# Interface mutations in a minibinder against a flavodoxin-like protein

The target is a flavodoxin-like domain-containing protein from *Lactobacillus*: MKGEKMKVLITYYSWSGNTKRLADEIAREIPANTEIEIKVPAGTFSEDMYGTFDISKKQIAENNYPEINKMDFDPNDYDLILVGSPVWGGKPATPIYTFLNQIQDFKGEVASFYTDAGTAGDYANVFKKWAKDLNVVKVFNRVSDVSDLIRK

The starting design is an 84-residue minibinder: NKSAKEYIKEIDKNVEKLFRTEEKKYLEKALNAVEKLLETKEPISKKDYKRIKLFLEVAYEDYKHGPEGKEIKKLIKELEKLYG

Backbone model:
């Protein structure tokens, strides 16, 4: 156990703000955290939800995931990285793929949180698949599930 | 009695709210409006058909393991039968 504090990065992609709100709630439960939003270049998605669904489907079908904006952090500073996303067609939003690919050398624990009213389709399985060799220890959608991650 | 065009506007409104808020009540309202659209038996444009089908398919993938999955799948089949 890391006696004084576990160092936690909370990162997320949020299209509508809902995932940001959940990230903020999670941050309140973690004493030593850094919170960073995953952002995409302007025009990556549509302001119209039908357009955004079409774009994301095409990105996945063509194996052509979107760029994300440069993020200023070092994964080696953290013991745990939380990765937040909305659920798009039963999957994480496509910027999450690009982020996970950028942190593939990270040796600590990874967990994902999502915003969705339902059961999130295949989100957990797809997230783990996109994470490849990252050590994914949990996929959750409730703030109450955070305590198990930081009590270790 | 609302026209097909009016139900389509209602679908679009609730789908936008669902995507932006991720609140289940907007799924329920959108699905109800799809059901009422189908009851009209009125023709709809190919553009509107494709958009409604896209919504239902995305919603099915989001909710397929929950109680809404069966209803959404039924609506997809009915939409395709009437307009496909």
């Amino acid at each position: 156990m890391k006696g004084e504090k576990m160092k936690v990065l909370i990162t997320y992609y949020s299209w509508s703000g809902n995932t940001k709100r959940l990230a903020d709630e999670i941050a309140r439960e973690i004493p030593a955290n850094t919170e960073i939003e995953i952002k995409v270049p302007a025009g990556t998605f549509s302001e119209d939800m039908y357009g955004t669904f079409d774009i994301s489907k095409k990105q996945i079908a063509e194996n052509n995931y979107p760029e994300i904006n440069k993020m200023d952090f070092d994964p080696n500073d953290y013991d745990l990285i939380l990765v937040g996303s909305p659920v798009w067609g039963g999957k994480p939003a496509t910027p999450i793929y690009t982020f996970l690919n950028q942190i593939q050398d990270f040796k600590g624990e990874v967990a994902s949180f999502y915003t969705d009213a339902g059961t999130a389709g295949d989100y957990a399985n797809v997230f783990k698949k996109w994470a490849k060799d990252l050590n994914v220890v949990k996929v959750f959608n409730r703030v109450s599930d955070v305590s198990d991650l930081i009590r270790k | 009695n609302k026209s097909a065009k009016e139900y389509i506007k209602e679908i679009d409104k609730n789908v936008e709210k669902l995507f932006r808020t991720e609140e289940k009540k907007y799924l329920e309202k959108a699905l109800n409006a799809v059901e009422k659209l189908l009851e009209t038996k009125e023709p709809i444009s190919k553009k509107d058909y494709k958009r409604i089908k896209l919504f239902l398919e995305v919603a099915y993938e989001d909710y397929k393991h929950g109680p809404e999955g069966k209803e959404i799948k039924k609506l997809i089949k009915e939409l395709e039968k009437l307009y496909g």

The site combines a helical patch, formed by target M49, Y50 and F53, with a polar region around target N18 and the loops bearing G89–G90 and T115–D122. Those loops offer backbone hydrogen bonds alongside the acidic target residues D116 and D122. The binder meets the site with helices 1 and 3 and the loop following each.

All structures and changes in binding described here are computed, not measured. Each variant is compared with the parent, the best design up to that point. Residues belong to the binder unless assigned to the target.

## Helix 3 and the glycine-rich loops

The first variant is F19K+E61D+D62S. F19 rests against target M49 and F53, E61 touches target G89, and D62 hydrogen-bonds to the backbone of both target loops. Placed in the parent, these mutations shift predicted binding very unfavorably. The complex cannot be modelled reliably, so the new contacts are unknown. A lysine on a hydrophobic patch is a plausible liability, but its effect is not isolated.

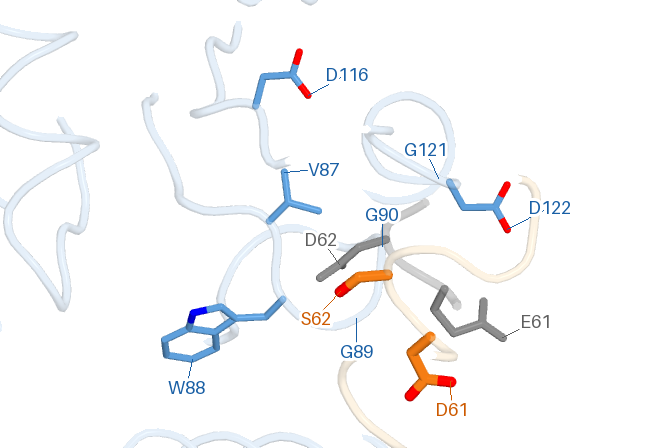
D62S and E61D near target G89, G90, D116 and D122, with old side chains gray, new ones orange and target residues blue. The close-ups each come from a single predicted structure, whose polar contacts are dashed; the text follows the consensus of the predictions, so the two can differ.

D62T alone replaces the same aspartate, whose carboxylate lies close to target D116. It is a predicted gain for binding and is carried forward. T62 keeps hydrogen bonds to the backbone of target G90 and G121, while L54 gains contact with target D54. Relief of charge repulsion probably outweighs the hydrogen bonds given up.

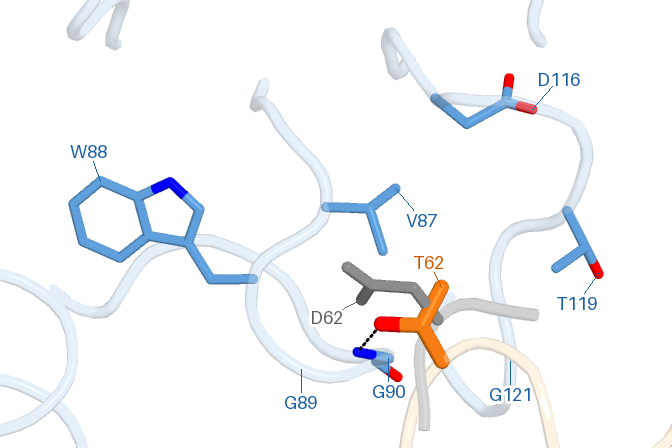
D62T beside target G89, G90, D116 and G121.

## The polar region and the helical patch

E22H alters a loop residue that hydrogen-bonds to target T115 and lies against target N18, D116 and A117. Swapping in histidine is expected to weaken binding. H22 keeps these neighbors but bonds to target N18 instead, which suggests that glutamate's reach to the threonine hydroxyl is useful.

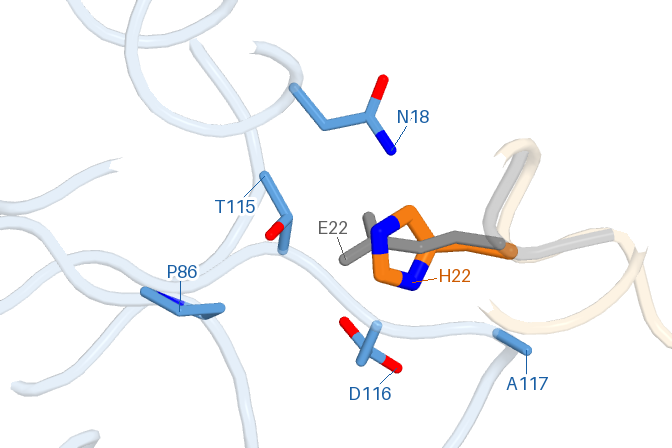
E22H among target N18, T115, D116 and A117.

R51W replaces a helix 3 arginine that forms a salt bridge with target D48 and leans on target Y50. The variant is predicted to bind far more loosely than the parent. W51 touches target Y50 and D54 but cannot pair with a charge. A bulky, neutral ring seems poorly suited to this acidic edge of the patch.

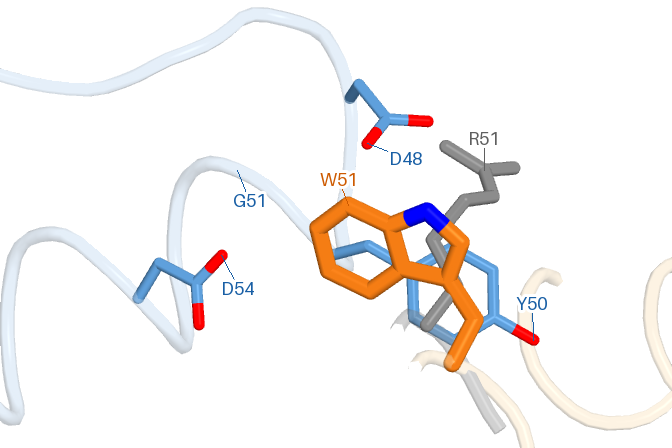
R51W near target D48, Y50 and D54.

E22D+E61D+Y63V shortens three side chains: E22 at target T115, E61 at target G89, and Y63, which bonds to the backbone of target A117 and touches target T119. Together they move computed binding sharply in the unfavorable direction. D22 still bonds to target T115 and D61 still meets target G89, but V63 only grazes target T119. The R51 salt bridge and the contact of L54 with target D54 also disappear. Lost reach may be responsible, though no single mutation can be blamed.

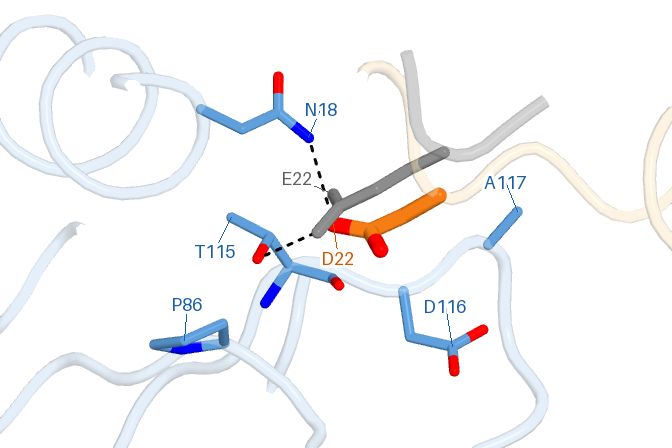
E22D beside target N18, T115 and A117.

R51Y puts a different ring in place of the arginine that spans target D48 and Y50. This is a predicted loss, though smaller than with tryptophan. Y51 retains only the contact with target Y50, again suggesting that aromatic packing does not replace a flexible, positive side chain here.

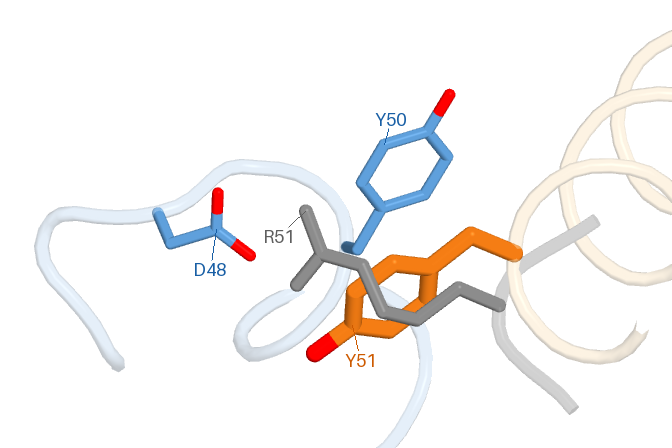
R51Y beside target D48 and Y50.

R20Y changes a residue near the end of helix 1 whose backbone hydrogen-bonds to target N18. Introducing tyrosine leaves a weaker binder in the prediction. Y20 lies against target W15 and S16, but the backbone bond is lost, along with the R51 salt bridge and the L54 contact with target D54. The ring may disturb how the binder sits.

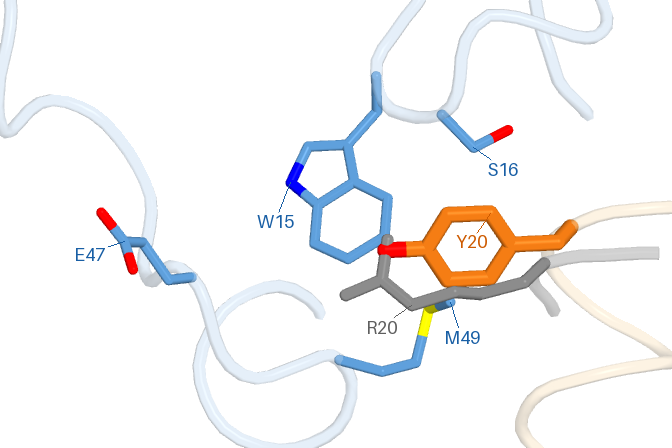
R20Y near target W15, S16 and E47.

R20H places a smaller ring at the same position beside target N18. Modelled binding is again looser than the parent's. H20 touches target W15 and S16 and preserves the backbone bond, so losing that bond cannot explain both results. Both rings cost L54 its contact with target D54, perhaps reflecting a subtle change in seating.

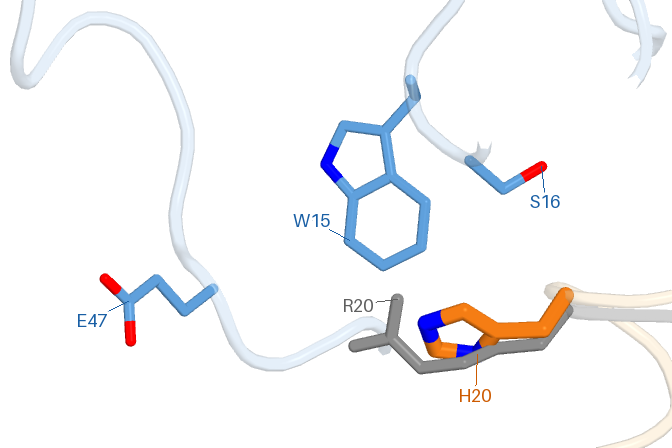
R20H near target W15, S16 and E47.

I11W+F19Y+R51I surrounds the helical patch, where I11 brushes target Y50, F19 covers target M49 and F53, and R51 pairs with target D48. In the parent, this combination shifts predicted binding strongly for the worse. W11 and I51 both contact target Y50, and Y19 keeps its packing while adding a backbone bond to target N18. Removal of the arginine is a reasonable suspect, given the single mutations there, but the other changes may contribute.

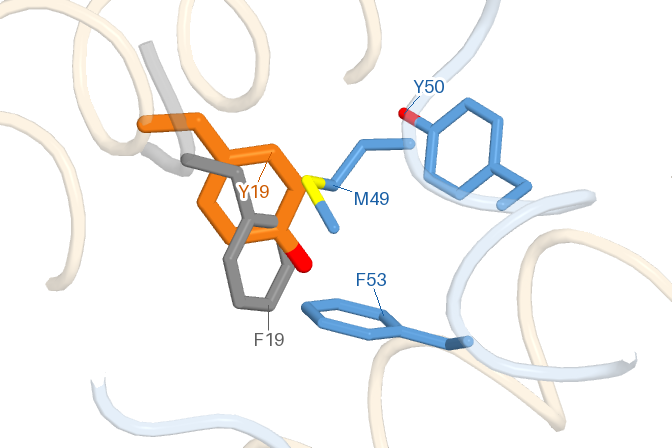
F19Y against target M49, Y50 and F53.

D12H replaces a helix 1 aspartate that hydrogen-bonds to target Y50. It registers as a computed gain and enters the parent. H12 keeps the hydrogen bond and also packs against the tyrosine, although H65 loses contact with target G121. Histidine probably suits this partner because it offers both a polar group and a flat ring.

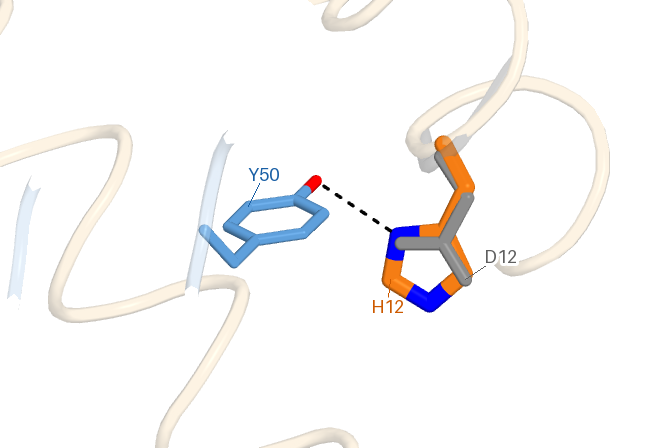
D12H beside target Y50.

## The helix ends and adjoining loops

E61Q neutralizes a glutamate that touches target G89 and lies near the like charge of target D122. The exchange is expected to give a weaker binder. Q61 still meets target G89, and T62 and H65 gain loop contacts, but E22 loses its packing against target N18 and A117, and L54 leaves target D54. Removing an apparent repulsion is therefore not always helpful, and the local contacts do not explain why.

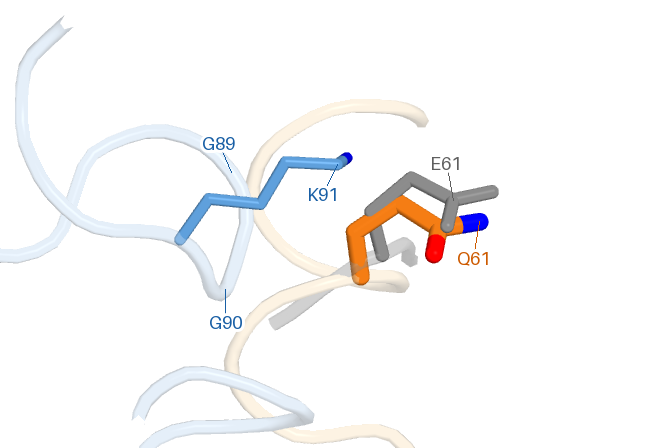
E61Q near target G89, G90 and K91.

L18Y+F19M+E22F changes L18, which scarcely reaches target A117, together with F19 on the helical patch and E22 at target T115. The predicted complex is looser than the parent's. Y18 bonds to target D116, M19 retains target M49 and F53, and F22 packs into the polar region without bonding to target T115. R20 and Y63 also lose their bonds to target N18 and A117, respectively. These polar losses may outweigh the additions, though the mutations are not separated.

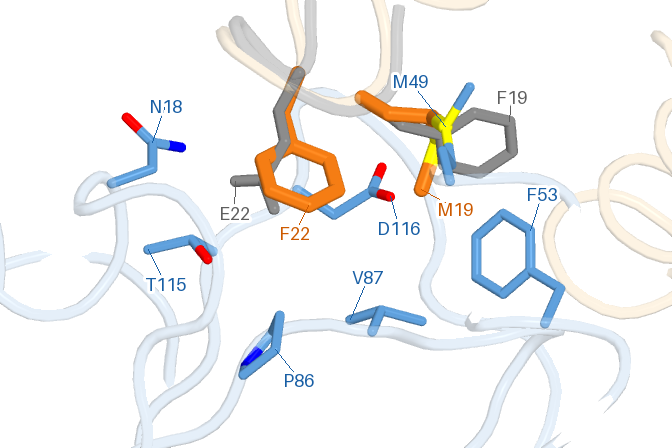
E22F and F19M with target N18, M49, F53, T115 and D116.

H65Y alters the loop after helix 3, where histidine hydrogen-bonds to target D122. Placed in the parent, it leaves predicted binding about where it was. Y65 keeps that bond and lies against target G121 and D122, but T62 and Y63 part from target T119, and Y63 loses its bond to target A117. The gains and losses appear to cancel.

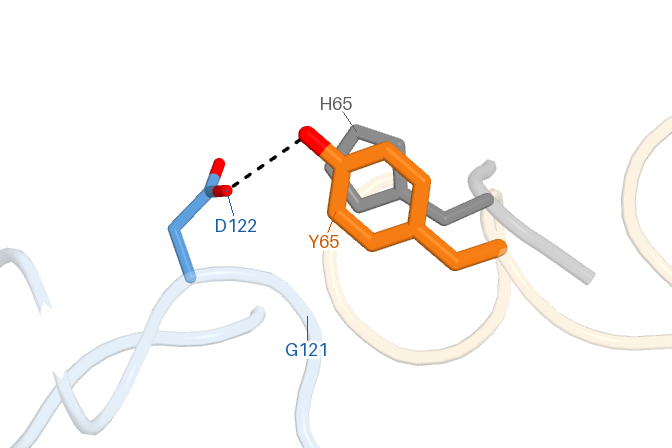
H65Y beside target G121 and D122.

V15A+E16Q+H65Y joins that mutation to two in helix 1, where V15 touches target Y50 and E16 has no consistent partner. The combination is a predicted gain and becomes the parent. A15 makes little contact, Q16 lies against target D48 and M49 and bonds to the latter's backbone, and Y65 behaves as before. F19 now also reaches target W15, T52 and W88, although E22 loses some packing and R51 its salt bridge. Since H65Y alone is neutral, the helix 1 pair probably matters, perhaps allowing a closer approach by removing bulk and a negative charge near target D48.

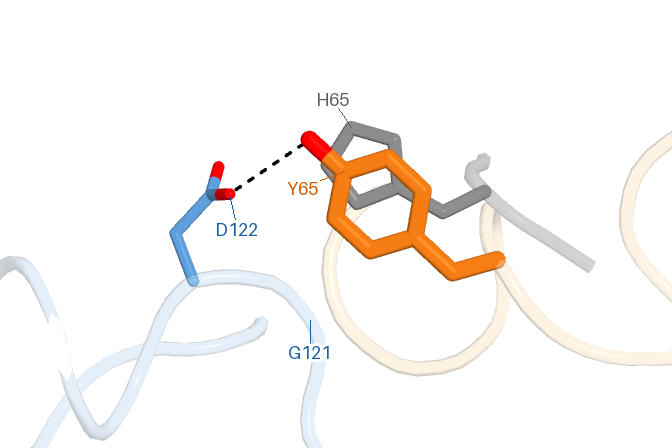
H65Y, within V15A+E16Q+H65Y, beside target G121 and D122.

E23K reverses the charge of a loop residue with no lasting target contact. Swapping in lysine is expected to leave a roughly equal binder, and the parent is unchanged. K23 also finds no steady partner. A salt bridge appears between E57 and target K57, without evident benefit.

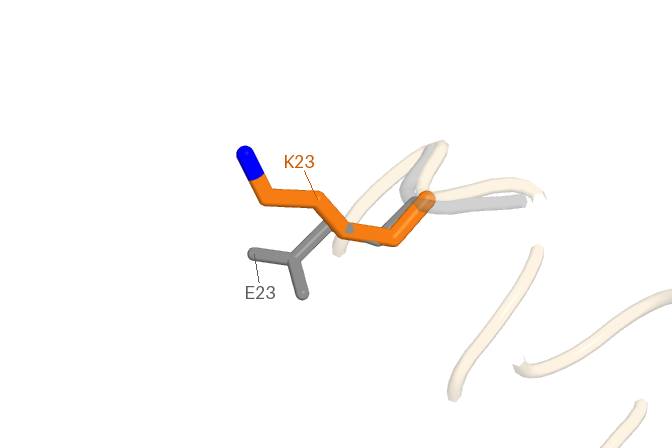
E23K, with no target residue close enough to be drawn.

G66A adds a methyl group to a loop residue that only brushes target T119. The variant is predicted to bind more tightly than the parent and is retained. A66 itself remains peripheral, but T62 and Y63 regain target T119, and Y63 again bonds to the backbone of target A117. Meanwhile E22 loses contacts with target P86 and V87 and its close charge repulsion with target D116. Alanine may restrict the loop and so position its neighbors.

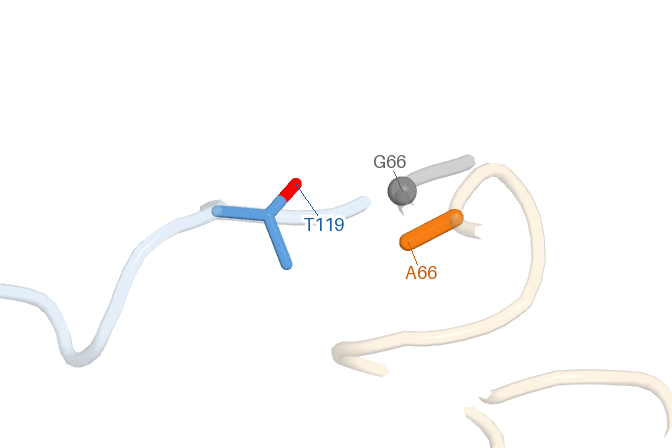
G66A near target T119.

E23V puts a branched, hydrophobic side chain at a position that now lightly touches target A117. In the parent, it shifts computed binding very unfavorably. V23 has no stable partner, and the binder moves on the target. New contacts form elsewhere, but H12 loses target Y50 and Q16 loses target D48. Because lysine is tolerated here, altered loop conformation is a likelier cause than loss of the negative charge.

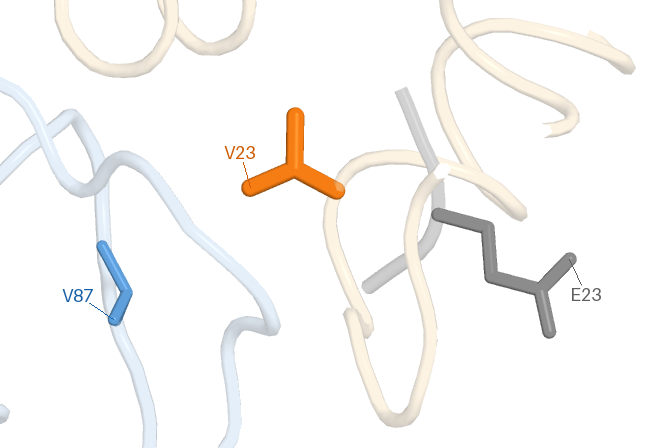
E23V near target V87, with the old binder superimposed on the new pose.

## The interface as a whole

The best design carries D12H+V15A+E16Q+D62T+H65Y+G66A and is predicted to bind far better than the starting design: NKSAKEYIKEIHKNAQKLFRTEEKKYLEKALNAVEKLLETKEPISKKDYKRIKLFLEVAYETYKYAPEGKEIKKLIKELEKLYG

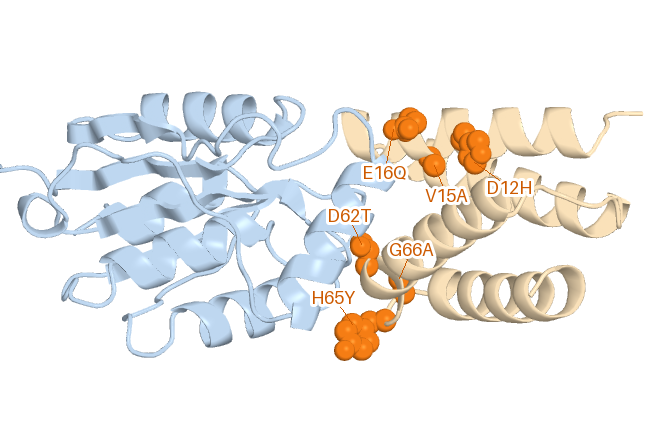
The final complex, with the target pale blue, the binder pale orange and side chains that differ from the start as orange spheres.

At the helical patch, the predictions favor hydrophobic coverage of target M49, Y50 and F53 by F19, L54, F55 and V58. Around this core they favor side chains that both pack and hydrogen-bond: histidine at 12 and, in combination with a small residue at 15, glutamine at 16. Arginine is preferred to the rings tried at 20 and 51, even though the R51 salt bridge is absent from the final model.

At the target loops, the predictions favor glutamate at 22 for target T115, neutral threonine at 62 for the glycine backbones, and alanine at 66 beside them. Y63 engages target A117 and T119, while K64 and Y65 meet target D122. The changes to avoid are an aspartate at 62, rings at 20, 22 or 51, and valine at 23. Charge is best judged position by position, since glutamate at 61 is favored over glutamine despite its acidic neighbor.